Student: The target is a CREG-like beta-barrel domain-containing protein from Burkholderiaceae.

Target sequence: MNIPVTAPIQLLHAQSVGMLATHARQPAGFPFPTVLPYAPDAHHCPVVLVSRLAEHTRNLVADSRAGFLVYDPALDVSNTERVTIVGRFEPTDEAGGTLARRYLRYHPEAERYLALGDFVFYLLRPQRIRYIGGFGAMGWLDAAQWDGFPALAEHEEQALIDALTPGDAAARGFRLLGVDRFGADWVQHGRRARVALNEPQNDLETLHAALAAELRRLG

Starting minibinder: MDFSDFTEEELELAKKSRRNAVRVARREIDRAIAEGDEEAVREEGLTPEEKAREYLRRGEKYFGIEYQL

The predicted pose of the binder on its target:
């Protein structure tokens, strides 16, 4: 079955916690699953903040090959969609600029851990993706399908966040976390949600209009 | 898990992380007082050291860290 890349991207953006599979060092090579917060980067790739002292981080240093599973735990397991991304989870070699600022919008509570000295950002670069959706939709995607649309530049994303945030956002406990060509991520009164567009928008004006329309319907 | 498989460098990093957690906790308490949020600080009732242990426990739960020094 042909699976549009939109569905697994929307699922990845809708959740904030995923399951990480690494290769244990002792006994060597065994699967080692853990659970941790993540945020998508501008290319829809999972970003995590991990301590250099954590078992899964020490595993990734020895072997960067990883799996990352995301699903909605509030739904019935027999009917919930899920996405598994396999690829390499490696430390970011950027100075913690754009990626770190975006992650901290999604997880402002993480800022205190950056000061501890043992925490580092890791980015999962997808090689293959397995999606299992509702109503029997399932399929494989490759990295080229996942990265088939150009990311927004940081200044473009920030401009859209500014334009789409209502003046009374603070009073409503509302905050936009991120904007991308497929939708927008937000939180209201501590609850995460996603505005999902039916089709990705390549043009910034049409992206703005589509997101504004969807956010008004929810309001 | 115990620390028997940590290298000396990892043990030193863990000690540094612990010290930094106390510094962060102290700064957060001081900032809250300076911003006029003394009632929240009083109601929480934690010393900087106790607050730092809570950060490390929460980090363990969400980030997979075990046993900070």
């Amino acid at each position: 079955m042909n699976i549009p890349v939109t569905a697994p991207i929307q699922l990845l953006h809708a959740q904030s916690v995923g399951m990480l599979a690494t290769h244990a060092r002792q006994p060597a090579g065994f699967p080692f699953p853990t659970v941790l917060p993540y945020a998508p980067d501008a290319h829809h790739c999972p970003v995590v903040l991990v301590s250099r002292l954590a078992e899964h981080t020490r595993n990734l240093v020895a072997d960067s090959r990883a799996g990352f599973l995301v699903y909605d735990p509030a739904l019935d397991v027999s009917n919930t969609e899920r996405v598994t991304i396999v690829g390499r989870f490696e430390p970011t070699d950027e100075a913690g600029g754009t990626l770190a600022r975006r992650y901290l919008r999604y997880h402002p509570e993480a800022e205190r851990y950056l000061a501890l000295g043992d925490f580092v950002f890791y980015l999962l670069r997808p090689q293959r993706i397995r999606y299992i959706g509702g109503f029997g939709a399932m399929g494989w995607l490759d990295a080229a399908q996942w990265d088939g649309f150009p990311a927004l530049a940081e200044h473009e994303e920030q401009a859209l966040i500014d334009a789409l945030t209502p003046g009374d956002a603070a009073a409503r406990g509302f905050r936009l976390l991120g904007v991308d060509r497929f939708g927008a991520d937000w939180v209201q009164h501590g609850r995460r949600a996603r505005v999902a567009l039916n089709e990705p928008q390549n043009d910034l004006e049409t992206l703005h209009a589509a997101l504004a329309a969807e956010l008004r319907r929810l309001g | 898990m115990d620390f028997s498989d940590f290298t000396e460098e990892e043990l030193e990093l863990a000690k540094k992380s612990r010290r930094n957690a106390v510094r962060v906790a102290r700064r957060e308490i001081d900032r809250a007082i300076a911003e006029g949020d003394e009632e929240a600080v009083r109601e929480e009732g934690l010393t900087p050291e106790e607050k730092a242990r809570e950060y490390l426990r929460r980090g363990e739960k969400y980030f997979g860290i075990e046993y900070q020094l």

Tutor: Each binding verdict rests on a predicted complex, so structures and outcomes alike are computed, not measured.

Student: Is the first trial, F6M with S17T, an upgrade over the starting binder?

Tutor: No, it's a predicted downgrade, so the start remains our reference. The binder's loop residue F6 rests against the target's L53 and R58, which methionine only grazes. In helix 1, T17 keeps serine's hydrogen bond to target D118 and adds packing there and at L116. Binder F63 also loses its backbone hydrogen bond to target H56. Losing the ring at position 6 may be the cost, but the substitutions aren't separated.

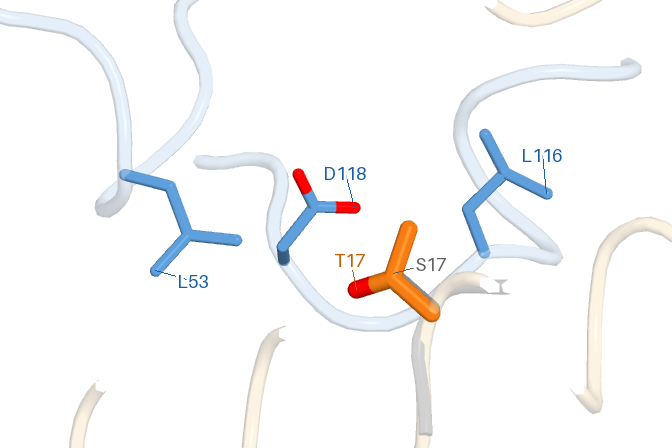
Binder S17T beside target L53, L116 and D118, with the old side chain gray, the new one orange and target residues blue. Each close-up shows one of several predicted models, with close polar atoms joined by dashes; the text goes by what most predictions agree on, which may be fewer bonds.

Student: Would E10R make the binder better?

Tutor: Probably not; it looks worse. E10, in helix 1, forms a salt bridge with target R58. Arginine gains a hydrogen bond to the backbone of target L53, but puts a positive charge beside R58. Binder D5 loses its bonds to R58 too, and F6 loses contact with L53. Repulsion plausibly unsettles this patch.

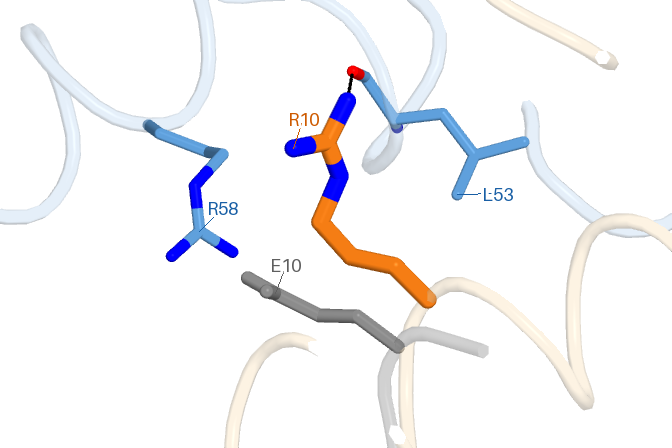
Binder E10R with target L53 and R58.

Student: What happens to binding with Y55L and Y62I together?

Tutor: Predicted binding increases, and this becomes the reference. Both sit in helix 3. L55 keeps tyrosine's contact with target R112 and its backbone hydrogen bond to Y113, and now also nestles against Y113. I62 meets target P37 as tyrosine does, while binder Y67 gains contact with target L53. Smaller hydrophobic side chains may fit this surface better, though this trial can't divide the credit.

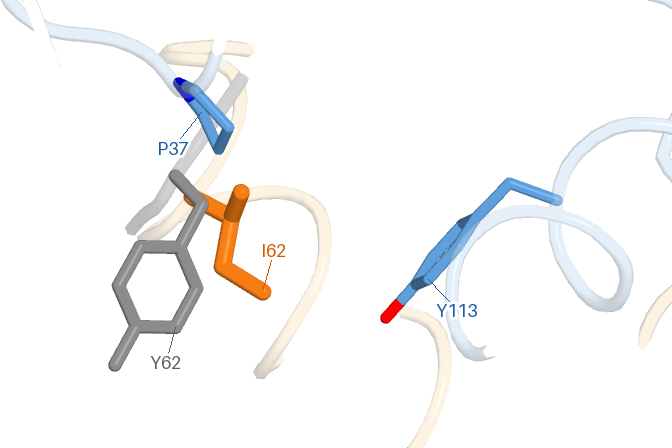
Binder Y62I with target P37 and Y113.

Student: Is E28I an upgrade over that reference?

Tutor: No, it's a large predicted downgrade. E28, in helix 1, makes a salt bridge with target R112, which isoleucine cannot do. The variant has no reliable placement on the target, so the importance of that charge pair is an inference.

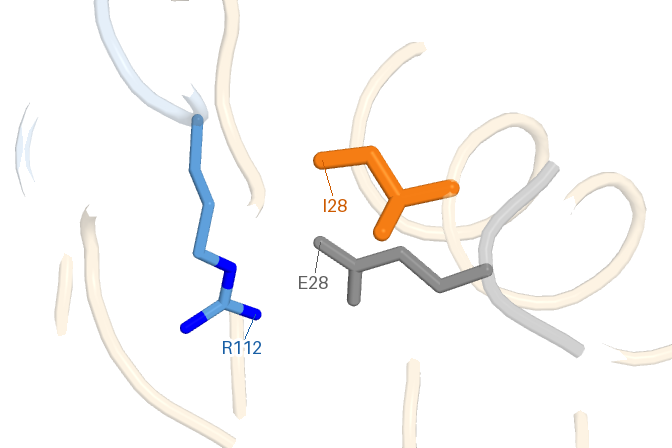
Binder E28I, overlaid on the reference pose, near target R112.

Student: Would N20L improve the binder?

Tutor: Probably not; it looks far worse. N20, in helix 1, lies against target L116 and hydrogen bonds to its backbone. With leucine, the prediction settles on no trustworthy complex. Leucine is similar in size but lacks the amide, which suggests the hydrogen bond matters.

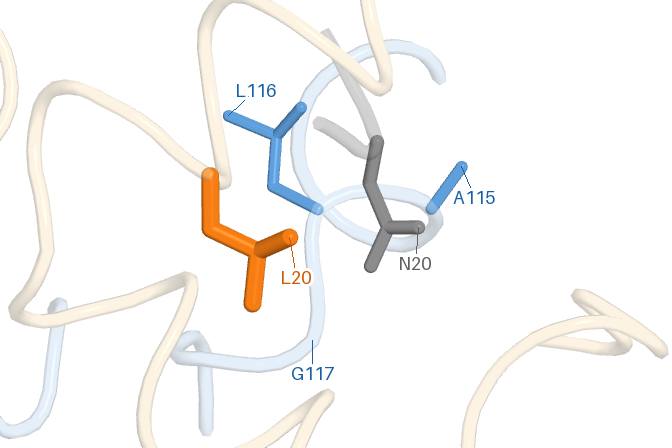
Binder N20L, overlaid on the reference pose, with target A115, L116 and G117.

Student: Suppose R27Y and I62L go in. What happens to binding?

Tutor: Predicted binding stays put, and so does the reference. Position 27, in helix 1, has no consistent target contact with either side chain. At 62, leucine trades isoleucine's contact with target P37 for light brushes with V35, L36, P37 and Y113. Either aliphatic shape seems tolerable.

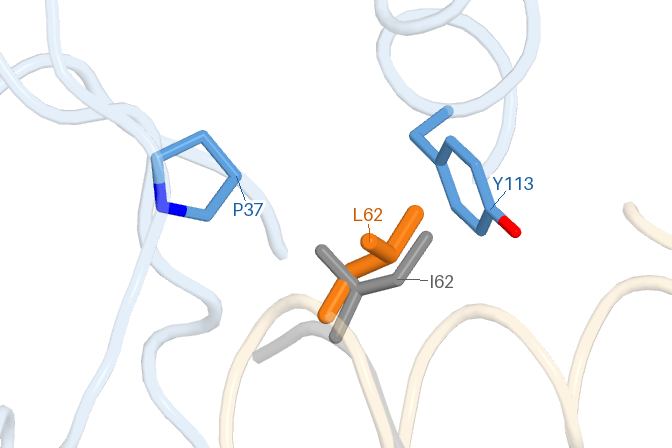
Binder I62L with target P37 and Y113.

Student: Is D5I with L55Q an upgrade?

Tutor: No, it's a downgrade in the predictions. In the loop, I5 keeps the backbone hydrogen bond to target R58 but loses aspartate's salt bridge, while also removing a like charge near target E55. Q55 still touches target R112 but gives up both the packing and the backbone hydrogen bond with Y113. Either substitution could be responsible.

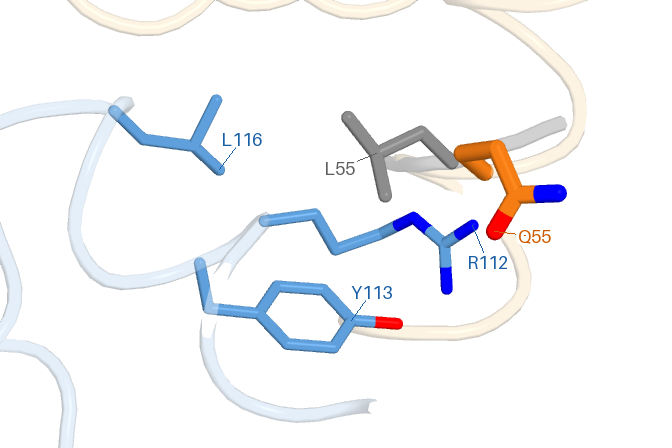
Binder L55Q with target R112, Y113 and L116.

Student: Would A21M plus E28L make the binder better?

Tutor: Probably not; it looks much worse, with no dependable bound arrangement. In the reference, helix 1's A21 just skims target L116, and E28 pairs with target R112. Methionine might crowd the interface, but its effect isn't isolated. Both hydrophobic replacements of E28 accompany a large drop, consistent with a need for the salt bridge.

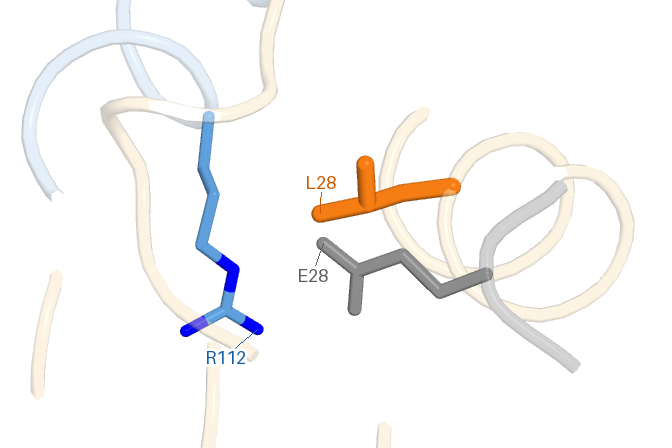
Binder E28L, overlaid on the reference pose, near target R112.

Student: What does introducing F63E do to binding?

Tutor: Modelled binding decreases. F63, in helix 3, sits among the target's L49, Y113 and F119, and its backbone hydrogen bonds to H56. Glutamate instead contacts target S51 and A54. Binder L55 also loses its backbone bond to Y113, and binder I65 its contact with S51. A charged group probably suits that hydrophobic cluster poorly.

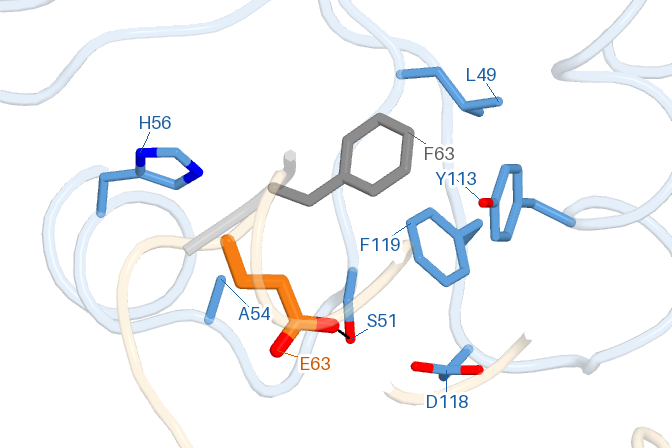
Binder F63E with target L49, S51, A54, H56, Y113, D118 and F119.

Student: Is F6Y an upgrade over the reference?

Tutor: Yes, it's a predicted upgrade, and it is carried forward. Tyrosine keeps the ring against target L53 and R58 and adds a hydrogen bond to L53's backbone. Binder S17 gains a hydrogen bond to the backbone of target L116, and binder Y67 reaches target D118. These gains apparently outweigh binder K51 approaching the like-charged target R112, and F63 losing its backbone bond to target H56.

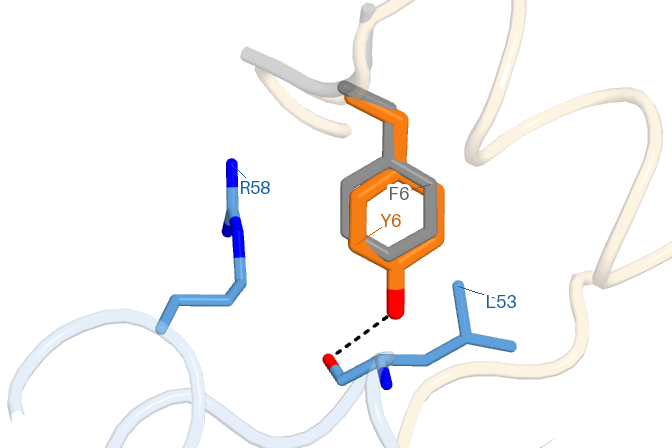
Binder F6Y with target L53 and R58.

Student: Would L13Q make it better?

Tutor: Probably not; it looks far worse. L13, in helix 1, is tucked against the target's R52, L53 and D118, and the glutamine variant can't be placed with confidence. Although two of those neighbors are charged, leucine likely covers their nonpolar portions, a job for which a polar amide is less suited.

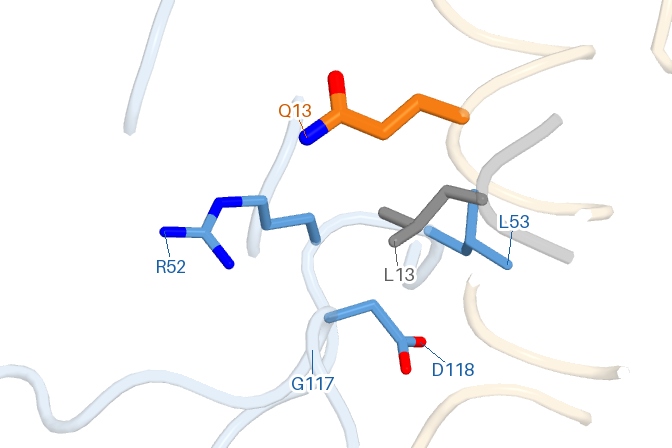
Binder L13Q with target R52, L53, G117 and D118.

Student: This trial introduces G59A. What happens to binding?

Tutor: Computed binding increases, giving a new reference. G59, in helix 3, offers target Y113 a backbone hydrogen bond, whereas alanine presses against that residue. The backbone bonds from binder positions 55 and 59 both disappear, but binder V24 now meets target A115, and binder L56 meets target L116. The added methyl seems to fill a small gap and encourage closer packing nearby.

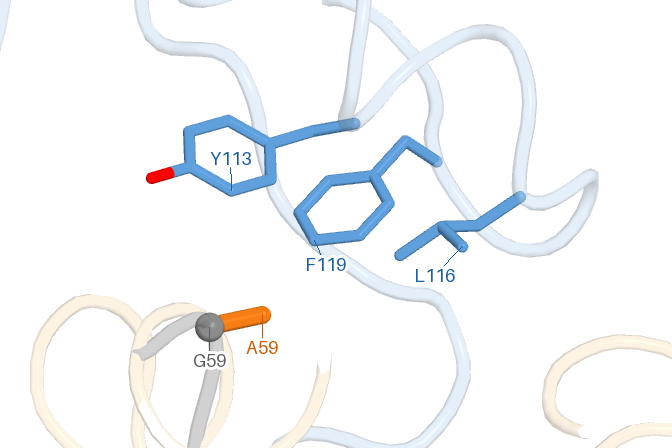
Binder G59A with target Y113, L116 and F119.

Student: Is N20V an upgrade?

Tutor: No, it's a large predicted downgrade, and how the variant would sit is unclear. Like leucine, valine cannot reproduce asparagine's side-chain hydrogen bond to the backbone of target L116. Two different nonpolar shapes give the same result, strengthening the case for that bond.

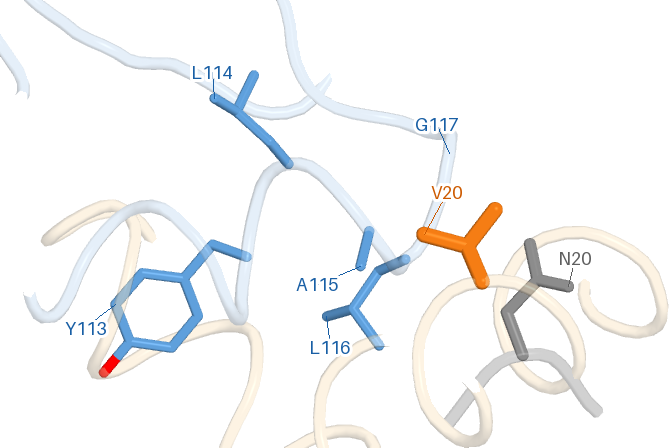
Binder N20V, overlaid on the reference pose, with target Y113, L114, A115, L116 and G117.

Student: Would E10Q with E66S improve the binder?

Tutor: Probably not; it looks unchanged, and neither is kept. Q10 loses the salt bridge to target R58, but touches L53 and R58 and hydrogen bonds to R52's backbone. Loop position 66 goes from no lasting contact to grazing L53. Binder Y6 loses its hydrogen bond and its R58 contact, while binder I65 swaps target F119 for A54. Gains and losses may cancel. Set beside E10R, this suggests position 10 tolerates a neutral side chain better than a positive one.

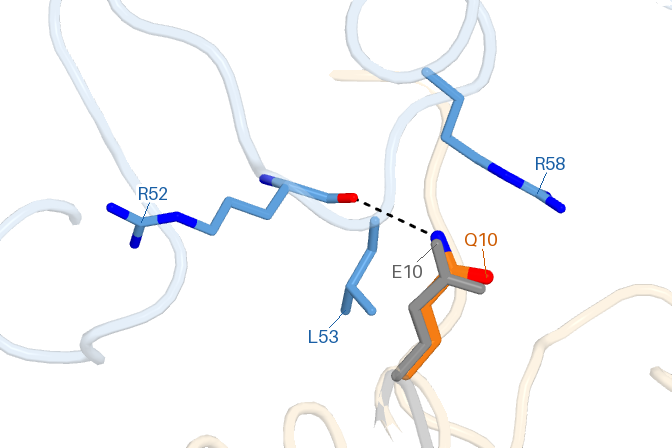
Binder E10Q with target R52, L53 and R58.

Student: What happens to binding if I62Y restores the starting tyrosine?

Tutor: Binding is expected to decrease. I62 fits against target P37 and Y113, whereas tyrosine makes only glancing contact with V35 and Y113. This isolates position 62 and suggests that a compact aliphatic side chain fits better than the long ring.

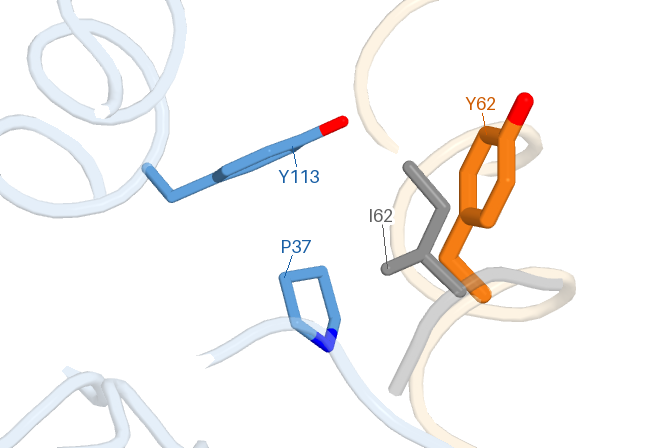
Binder I62Y with target P37 and Y113.

Student: Is the binder substitution R58K an upgrade?

Tutor: No, it's predicted to be a sideways move, so the reference stands. The binder's own R58, in helix 3, hardly reaches target Y113. Lysine preserves both the charge and that marginal contact.

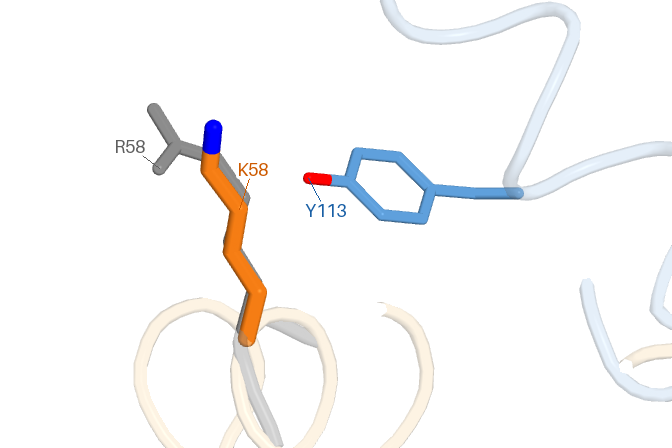
Binder R58K with target Y113.

Student: Would E8P make the binder better?

Tutor: Probably not; it looks unchanged and isn't kept. Neither residue makes a persistent target contact. Position 8 lies near the beginning of helix 1, where proline is generally easier to accommodate than in mid-helix.

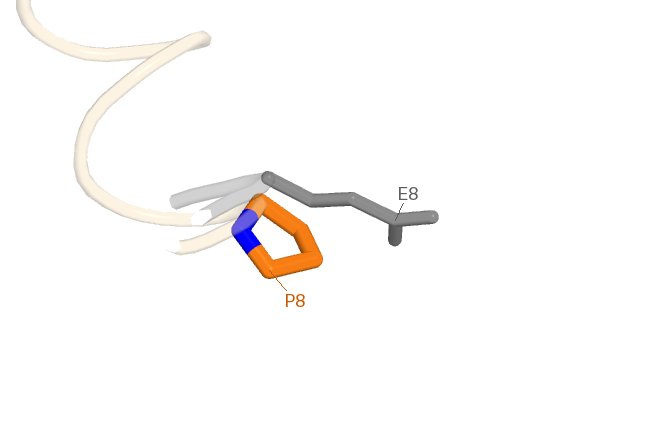
Binder E8P, with no target residue close enough to be drawn.

Student: Which design comes out best overall?

Tutor: The one carrying F6Y, Y55L, G59A and Y62I. It is predicted to bind far better than the start, and its interface is modelled with confidence.

Final sequence: MDFSDYTEEELELAKKSRRNAVRVARREIDRAIAEGDEEAVREEGLTPEEKARELLRRAEKIFGIEYQL

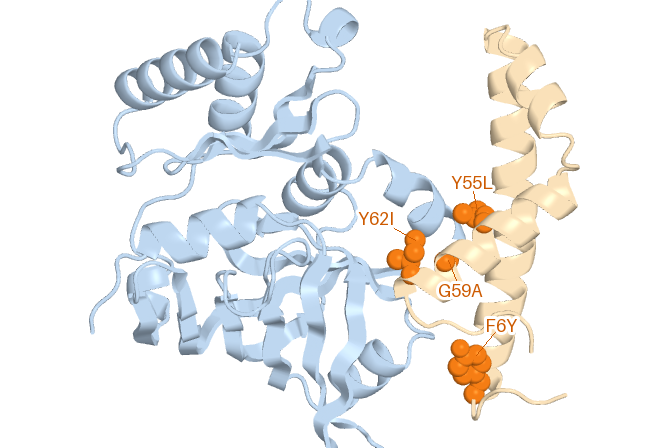
The whole final complex, with the target pale blue, the binder pale orange and side chains that differ from the start as orange spheres.

Student: So what does this target want from a binder?

Tutor: The predictions favor three anchors in helix 1: hydrophobic L13 against target R52, L53 and D118, the amide of N20 bonded to the backbone of target L116, and acidic E28 paired with target R112. The largest losses come with making the first polar or either of the others nonpolar. Between them, S17 hydrogen bonds to target L116 and D118.

Along helix 3, they favor compact hydrophobic side chains around target Y113, namely leucine at 55, alanine at 59 and isoleucine, or perhaps leucine, at 62. The ring of binder F63 completes this surface against target Y113 and F119.

Near target L53 and R58, they favor tyrosine at binder position 6, which offers both a ring and a hydrogen bond. Binder D5 and E10 supply complementary charge, although glutamine at 10 appears tolerable.

The predictions argue against arginine at 10, tyrosine at 62 and glutamate at 63. Methionine at 6, isoleucine at 5 and glutamine at 55 are also suspect, though each appears only in a paired trial. The substitutions tried at binder positions 8, 27, 58 and 66, which have little or no target contact, bring no apparent gain.